# Designing a minibinder for an Immunity protein 52 domain-containing protein

The target is an Immunity protein 52 domain-containing protein, or possibly one domain of it. Its site combines an exposed strand, the loop leading into that strand, and a neighboring surface of helices.

Target sequence: MDAHHLVPWFPAWGVRFSEPVKNVFSVVSIINEWRPSNRWMVLAYEAAASEVHLWTAWYSLRRSEASGDMVAKTPDAEFLRLISGTRQINKAFERAGIAIDDECAWIVMLPDSELGDDFGEFTIPLESYNDATEEGIRLIEHLGGSLMANRPTPTASGLRRIGSECLENANTSEIEDLFLSHLALSDLR

Starting binder, 63 residues: MENEFKIYLSKDLTEEDKERIKELAEGELEEGPKEVIKLAKESPKPLSFIFYFFDYYFKYVKN

Folding the sequences together gives this model.
Amino acid sequence: MDAHHLVPWFPAWGVRFSEPVKNVFSVVSIINEWRPSNRWMVLAYEAAASEVHLWTAWYSLRRSEASGDMVAKTPDAEFLRLISGTRQINKAFERAGIAIDDECAWIVMLPDSELGDDFGEFTIPLESYNDATEEGIRLIEHLGGSLMANRPTPTASGLRRIGSECLENANTSEIEDLFLSHLALSDLR
Amino acid sequence: MENEFKIYLSKDLTEEDKERIKELAEGELEEGPKEVIKLAKESPKPLSFIFYFFDYYFKYVKN
Repeated sequence: MDAHHLVPWFPAWGVRFSEPVKNVFSVVSIINEWRPSNRWMVLAYEAAASEVHLWTAWYSLRRSEASGDMVAKTPDAEFLRLISGTRQINKAFERAGIAIDDECAWIVMLPDSELGDDFGEFTIPLESYNDATEEGIRLIEHLGGSLMANRPTPTASGLRRIGSECLENANTSEIEDLFLSHLALSDLR
Repeated sequence: MENEFKIYLSKDLTEEDKERIKELAEGELEEGPKEVIKLAKESPKPLSFIFYFFDYYFKYVKN
């Protein structure tokens, strides 16, 4: 059995907008008004490649938060930056934020679990998806959108959107690998 | 009551895995992450491999 399927769902909910985005500020403003904290955010639909991808970006965020080394000022912006593979905050929003004409997005909740020592044990509240689903749905309702059953999958167009690329014949696994490599290089561009 | 998923960076990995990850983290910048991800996908504990790599890289290579 493939080990990848053993990873819990990240707390992210796909929203299909009732119409393509006309004004990014309007969407972001609704989320900012109704979210319980800056650990709730919106992510471009194609910028999420897999559960492993989202958990890896989150882990990098949590380590930077704990050490005081975040490039961005807030966890939501830092998450976008890590996925975007860049140190430039404006590019992070351009790449991983929603854009005009987007039809879908992810509503994301960034867990703030305590981390252990350098190489020790820690516990992630990996029921975060189930525990936060009511809030995720409430935010989707404020957007006037509908909940999607989809989970994140890697696409070549998503990879290009976040500032990378793959060979024309790359398979899904190869594309996911490139998302993760792009993330690993975010502090170096 | 399963509302937690535990990640044991120390014991989810063999000493051989840890040494390989450290070697990759200290190697060629773009090739290390790709190889670690490949190893992780063959493991029943993929997050542990990836998180160990990022933890080691962040604390001992990037700094």

The binder's strand pairs with the target's strand at E121 to P125. Binder helix 2 lies along target residues S173 to L188, while helix 3 faces target W55, T56, Y59, R63 and the loop residue F119. Structures and outcomes here are computed, not measured: each change in binding reflects how a structure prediction model rates that variant's interface. Each variant is made from, and compared with, the best design so far, called the reference.

## Helix 3 and its neighbors

What happens when helix 3 takes two mutations, P to E at position 46 and F to D at position 51? Predicted affinity decreases. In the reference, binder F51 rests against target W55 and Y59, while P46 only grazes target V7. The variant cannot be placed on the target with confidence. Putting a charge against two aromatic rings is a likely cause, though the mutations are not tested separately.

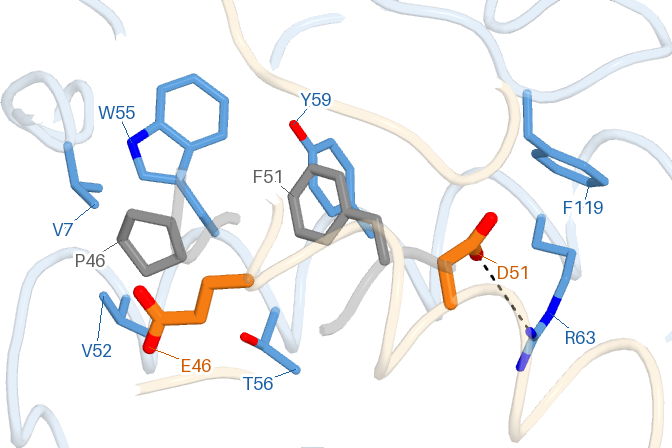
P to E at position 46 and F to D at position 51, with old side chains in gray, new ones in orange and target residues, including V7, W55 and Y59, in blue. These views use one predicted model apiece and draw its polar contacts as dashes; a bond that most other predictions lack is treated as absent in the text.

How about F to S at position 54, further along that helix? This variant is a much poorer predicted binder. Binder F54 spans target T56 and A184, which lie on different helices, and with serine no reliable binding arrangement emerges. A small polar side chain probably leaves that space unfilled.

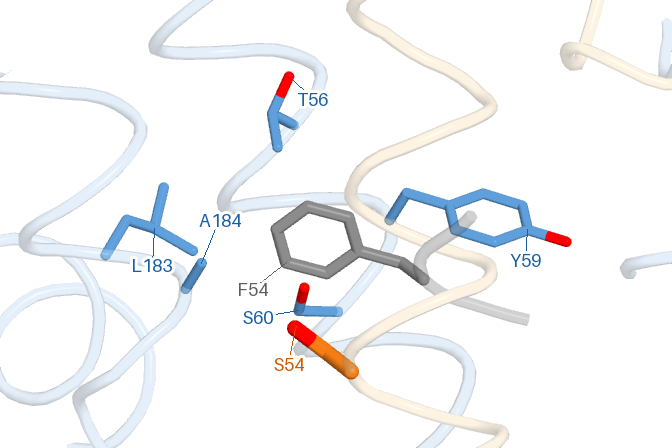
F to S at position 54, with target T56, Y59, S60, L183 and A184.

Suppose we combine L to S at position 9, in the strand, with P to V at position 33, in helix 2? Predicted affinity increases, and this becomes the reference. Binder S9 lies against target E121, whereas leucine touched F119, and the backbone hydrogen bond to target G120 passes to binder S10. Binder V33 keeps proline's contact with target A184 and adds S181, although binder L29 loses target L188. Removing a proline may steady the helix, but either mutation could account for the gain.

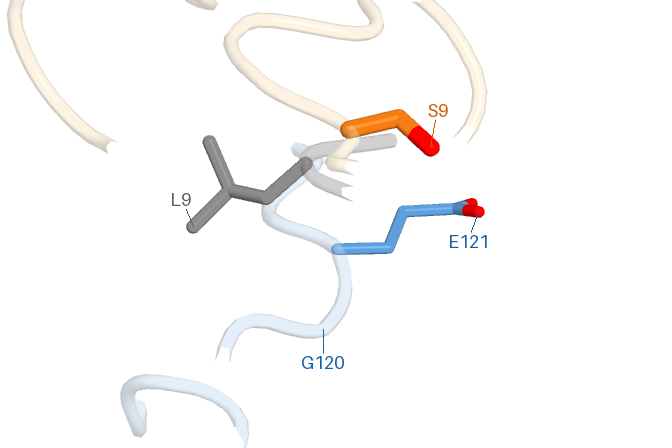
L to S at position 9 beside target G120 and E121, with the old binder laid onto the new pose.

Can position 54 take a long, charged side chain, F to K? Predicted affinity is far lower. The ring's contact with target A184 gives way to a complex too uncertain to interpret. Taken with serine, this suggests that the position needs nonpolar bulk, and that length alone is not enough.

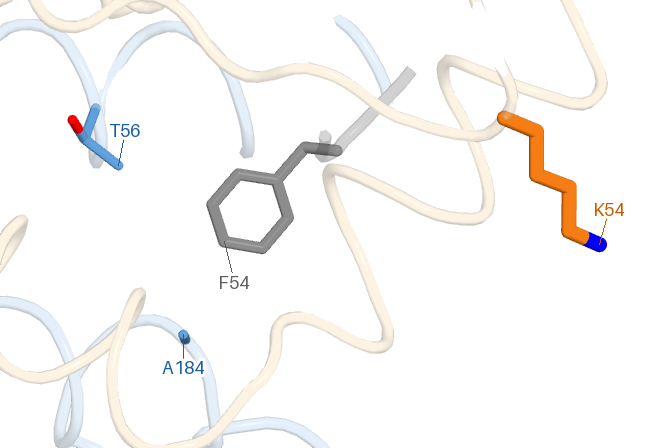
F to K at position 54 near target T56 and A184, with the variant laid onto the earlier design's pose.

What of I to T at position 50 with Y to D at position 52, both in helix 3? Predicted affinity decreases sharply. In the reference, binder I50 meets target T56 and binder Y52 meets target F119; the variant has no dependable placement. Both replacements are smaller and more polar, so lost hydrophobic packing is plausible, with each one's share unknown.

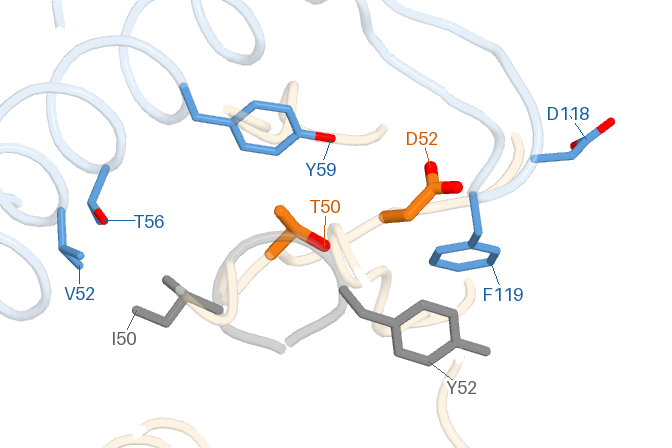
I to T at position 50 and Y to D at position 52, overlaid on the earlier design's pose, with target V52, T56, Y59 and F119.

## The paired strands and the target's loops

What does E to V at position 4, early in the binder's strand, do? It gives a much better predicted binder and a new reference. Glutamate touched target T123 and hydrogen-bonded to it; valine gives up the bond but covers both T123 and P125. Its branched, nonpolar side chain favors strands and probably suits the proline ring. Elsewhere, binder Y8 and K59 gain hydrogen bonds to the target backbone at F119 and D117 respectively, and binder F51 reaches F119.

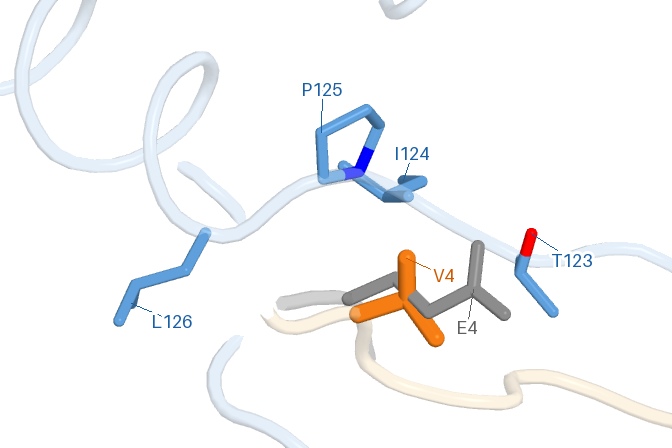
E to V at position 4, alongside target T123, I124, P125 and L126.

And if we reverse a charge late in helix 3, K to D at position 59? Predicted affinity is much lower. Lysine's hydrogen bond to the backbone of target D117 is exchanged for a salt bridge with target R63, while binder Y8 loses target E121 and binder F51 loses target F119. The target loop carries both D117 and D118, so it probably prefers a positive neighbor. A new salt bridge need not repay what it displaces.

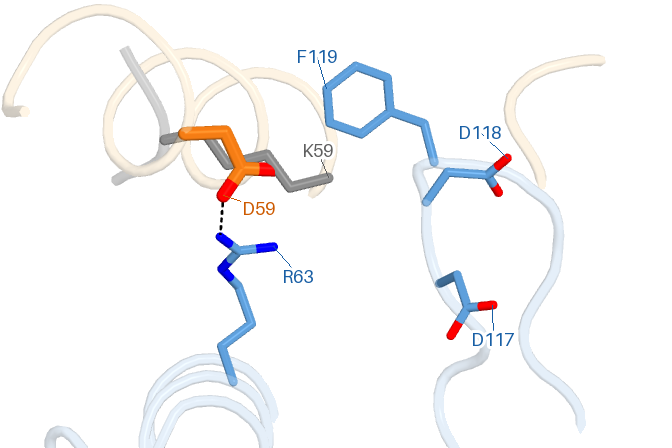
K to D at position 59, with target R63, D117, D118 and F119.

How does the binder fare with Y to F at position 8 in the strand and S to D at position 48 in helix 3? It is a poorer predicted binder. Binder F8 keeps the backbone pairing with target F122 but, lacking a hydroxyl, loses tyrosine's hydrogen bond to the F119 backbone. It also gives up packing against target Y59, E121 and F122 and picks up G120. Binder S48 only brushed target F119, and aspartate finds no lasting partner. The contacts point toward position 8, though added negative charge near the acidic loop may also matter.

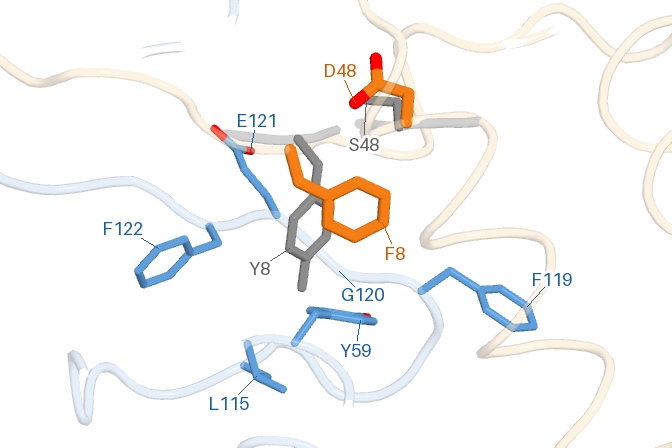
Y to F at position 8 and S to D at position 48, with target Y59 and F119 to F122.

What follows from P to M at position 46 and L to V at position 47, at the start of helix 3? Predicted affinity decreases greatly. Methionine meets target H5 and V52 in place of V7. Valine keeps target V7 and V52 but falls short of W55, which leucine reached, and binder Y8 loses its hold on target F119 and E121. Either mutation may disturb how the helix sits.

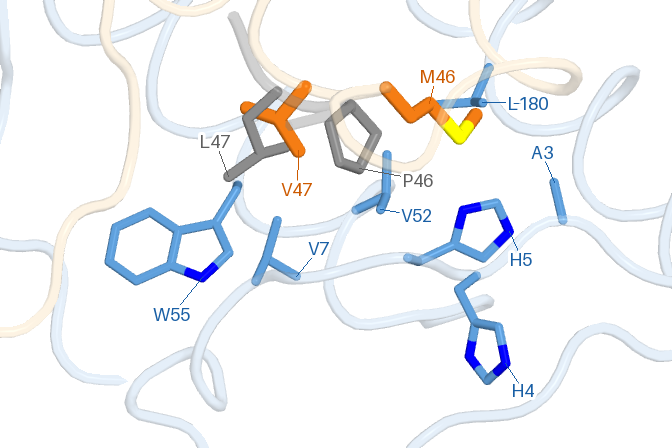
P to M at position 46 and L to V at position 47, near target H5, V7, V52 and W55.

Now consider N to W at position 3, in the loop before the binder's strand: what does a large ring do here? Predicted affinity is far lower. The backbone hydrogen bond with target L126 survives, and tryptophan adds packing against that residue. Binder Y56 and Y60 gain contact with target F119, but binder Y8 loses both F119 and target Y59. That distant rearrangement may outweigh the local gain, though the contacts do not show why it occurs.

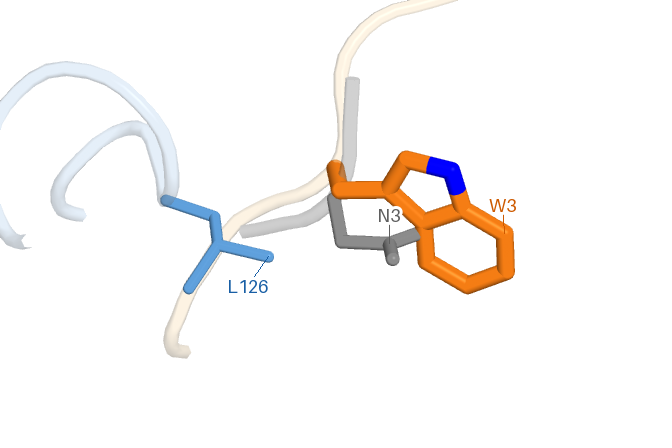
N to W at position 3, beside target L126.

## The charged rim

What comes of K to A at position 41, in helix 2? The result is a poorer predicted binder. Lysine hydrogen-bonds to target S173 and forms salt bridges with E176 and D177, whereas alanine scarcely reaches D177. Binder V33 and I37 pick up packing along the same target helix, but apparently too little to replace a positive charge at this acidic patch.

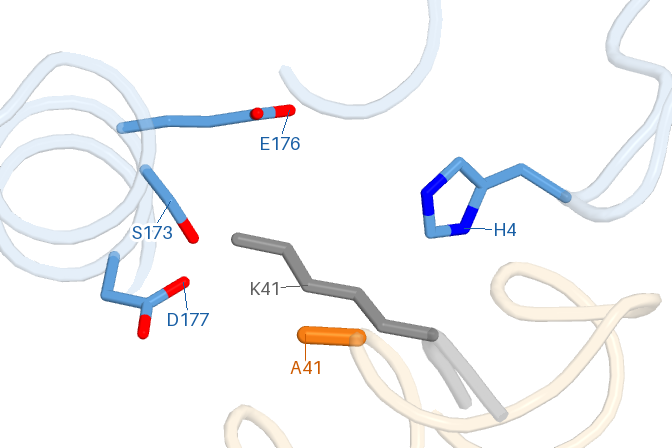
K to A at position 41, with target S173, E176 and D177.

What about F to E at position 58, in helix 3? Predicted affinity is higher, and the variant becomes the reference. Phenylalanine lay against target S60 and R63; glutamate stays against R63 and forms a salt bridge with it. Charge pairing plausibly suits this spot better than a ring does, even though some contacts lapse elsewhere, including binder F54 with target T56.

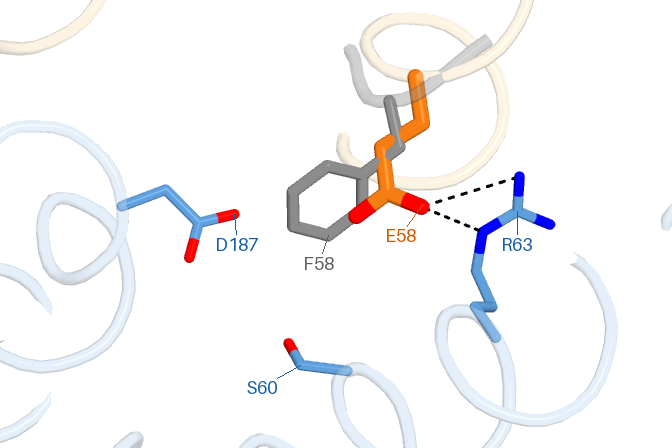
F to E at position 58, with target S60, R63 and D187.

## Along the binder's strand

In this new background, what if we go back from V to E at position 4? Predicted affinity decreases, so valine stays. Glutamate recovers its hydrogen bond to target T123 but gives up P125. Both directions of the swap suggest that nonpolar coverage is worth more here than that bond.

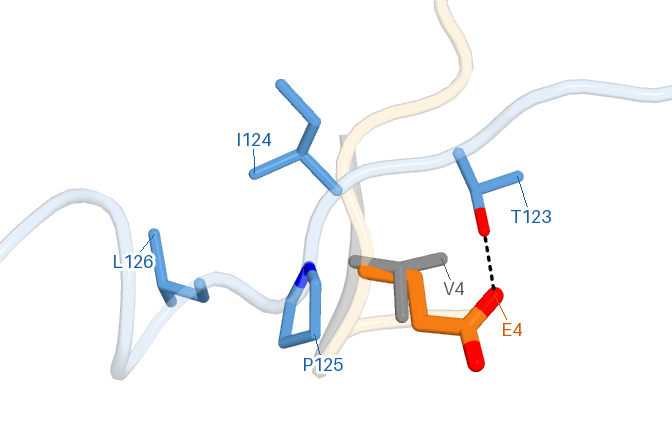
V to E at position 4, alongside target T123, I124, P125 and L126.

What do two aromatic mutations bring, S to W at position 10, just past the strand, and S to F at position 48, in helix 3? Predicted affinity is lower. Tryptophan retains the contacts with target F119 and G120, including the backbone pairing, but lacks serine's additional hydrogen bond to the G120 backbone. Binder F48 makes no consistent contact, and binder F51 and K59 let go of the target loop. The added bulk may unsettle that loop, though neither mutation is isolated.

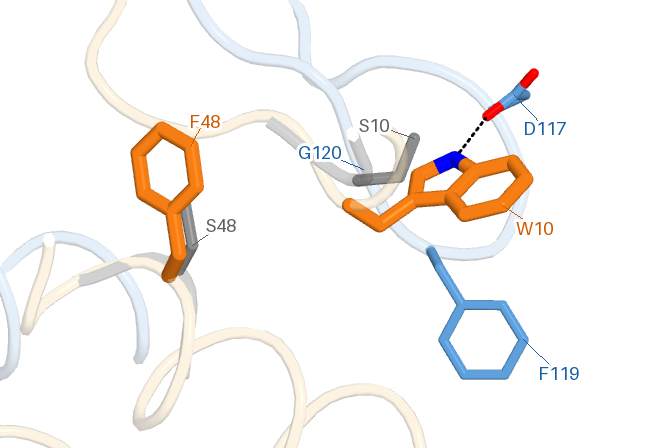
S to W at position 10 and S to F at position 48, with target D117, F119 and G120.

## Between the target's helices

How does position 54 in helix 3 respond to F to M? Predicted affinity increases, and the mutation is kept. Phenylalanine touched target A184 in the reference, while methionine reaches T56 and L188. Binder L29 also regains target L188 and binder E30 forms a salt bridge with target R189, although binder K62 loses its bridge to target D187. Unlike serine or lysine, methionine preserves uncharged, nonpolar bulk, and its flexibility may let it fit better than a rigid ring.

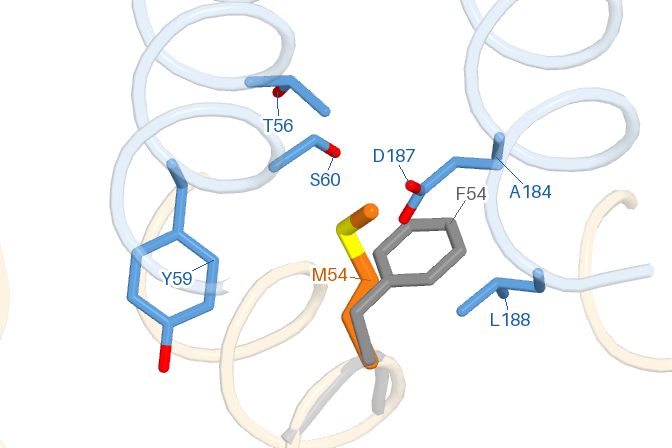
F to M at position 54, among target T56, A184, D187 and L188.

## The whole interface

This last variant is the best overall, with far higher predicted affinity than the start and a confidently modelled interface. It carries E to V at position 4, L to S at position 9, P to V at position 33, F to M at position 54 and F to E at position 58.

Final binder: MENVFKIYSSKDLTEEDKERIKELAEGELEEGVKEVIKLAKESPKPLSFIFYFMDYYEKYVKN

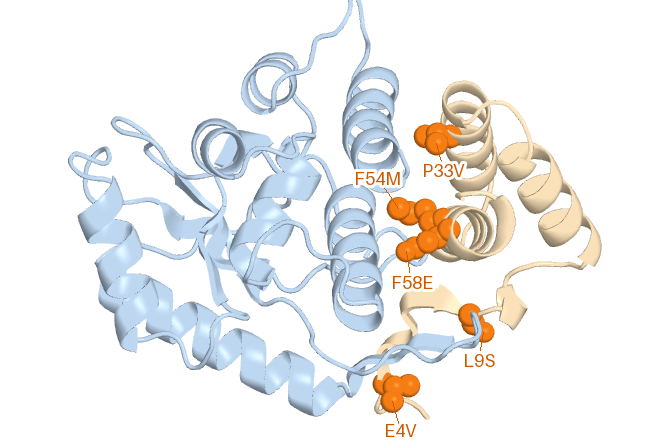
The whole final complex, with the target in pale blue, the binder in pale orange and the side chains that differ from the start as orange spheres.

So what does this target want? The predictions favor a binder whose backbone pairs along target G120 to L126, with a nonpolar, branched residue at binder position 4 covering target P125. Between the target's helices they favor nonpolar bulk at binder position 54, where methionine is the best residue tried. Paired mutations give less direct support for keeping binder Y8, S9, S10 and V33, along with the hydrophobic residues P46, L47, I50, F51 and Y52 of helix 3.

Around the rim, the predictions favor lysine at binder position 41, facing target E176 and D177, and at position 59, beside the acidic loop. Glutamate is preferred to phenylalanine at binder position 58, though the reason is uncertain: in the final model it lacks the bridge to target R63 and sits near the like charge of target D69. The predictions argue against small polar or charged residues at binder position 54, acidic ones at positions 4 and 59, and tryptophan at position 3, and they suggest caution with large rings at positions 10 and 48.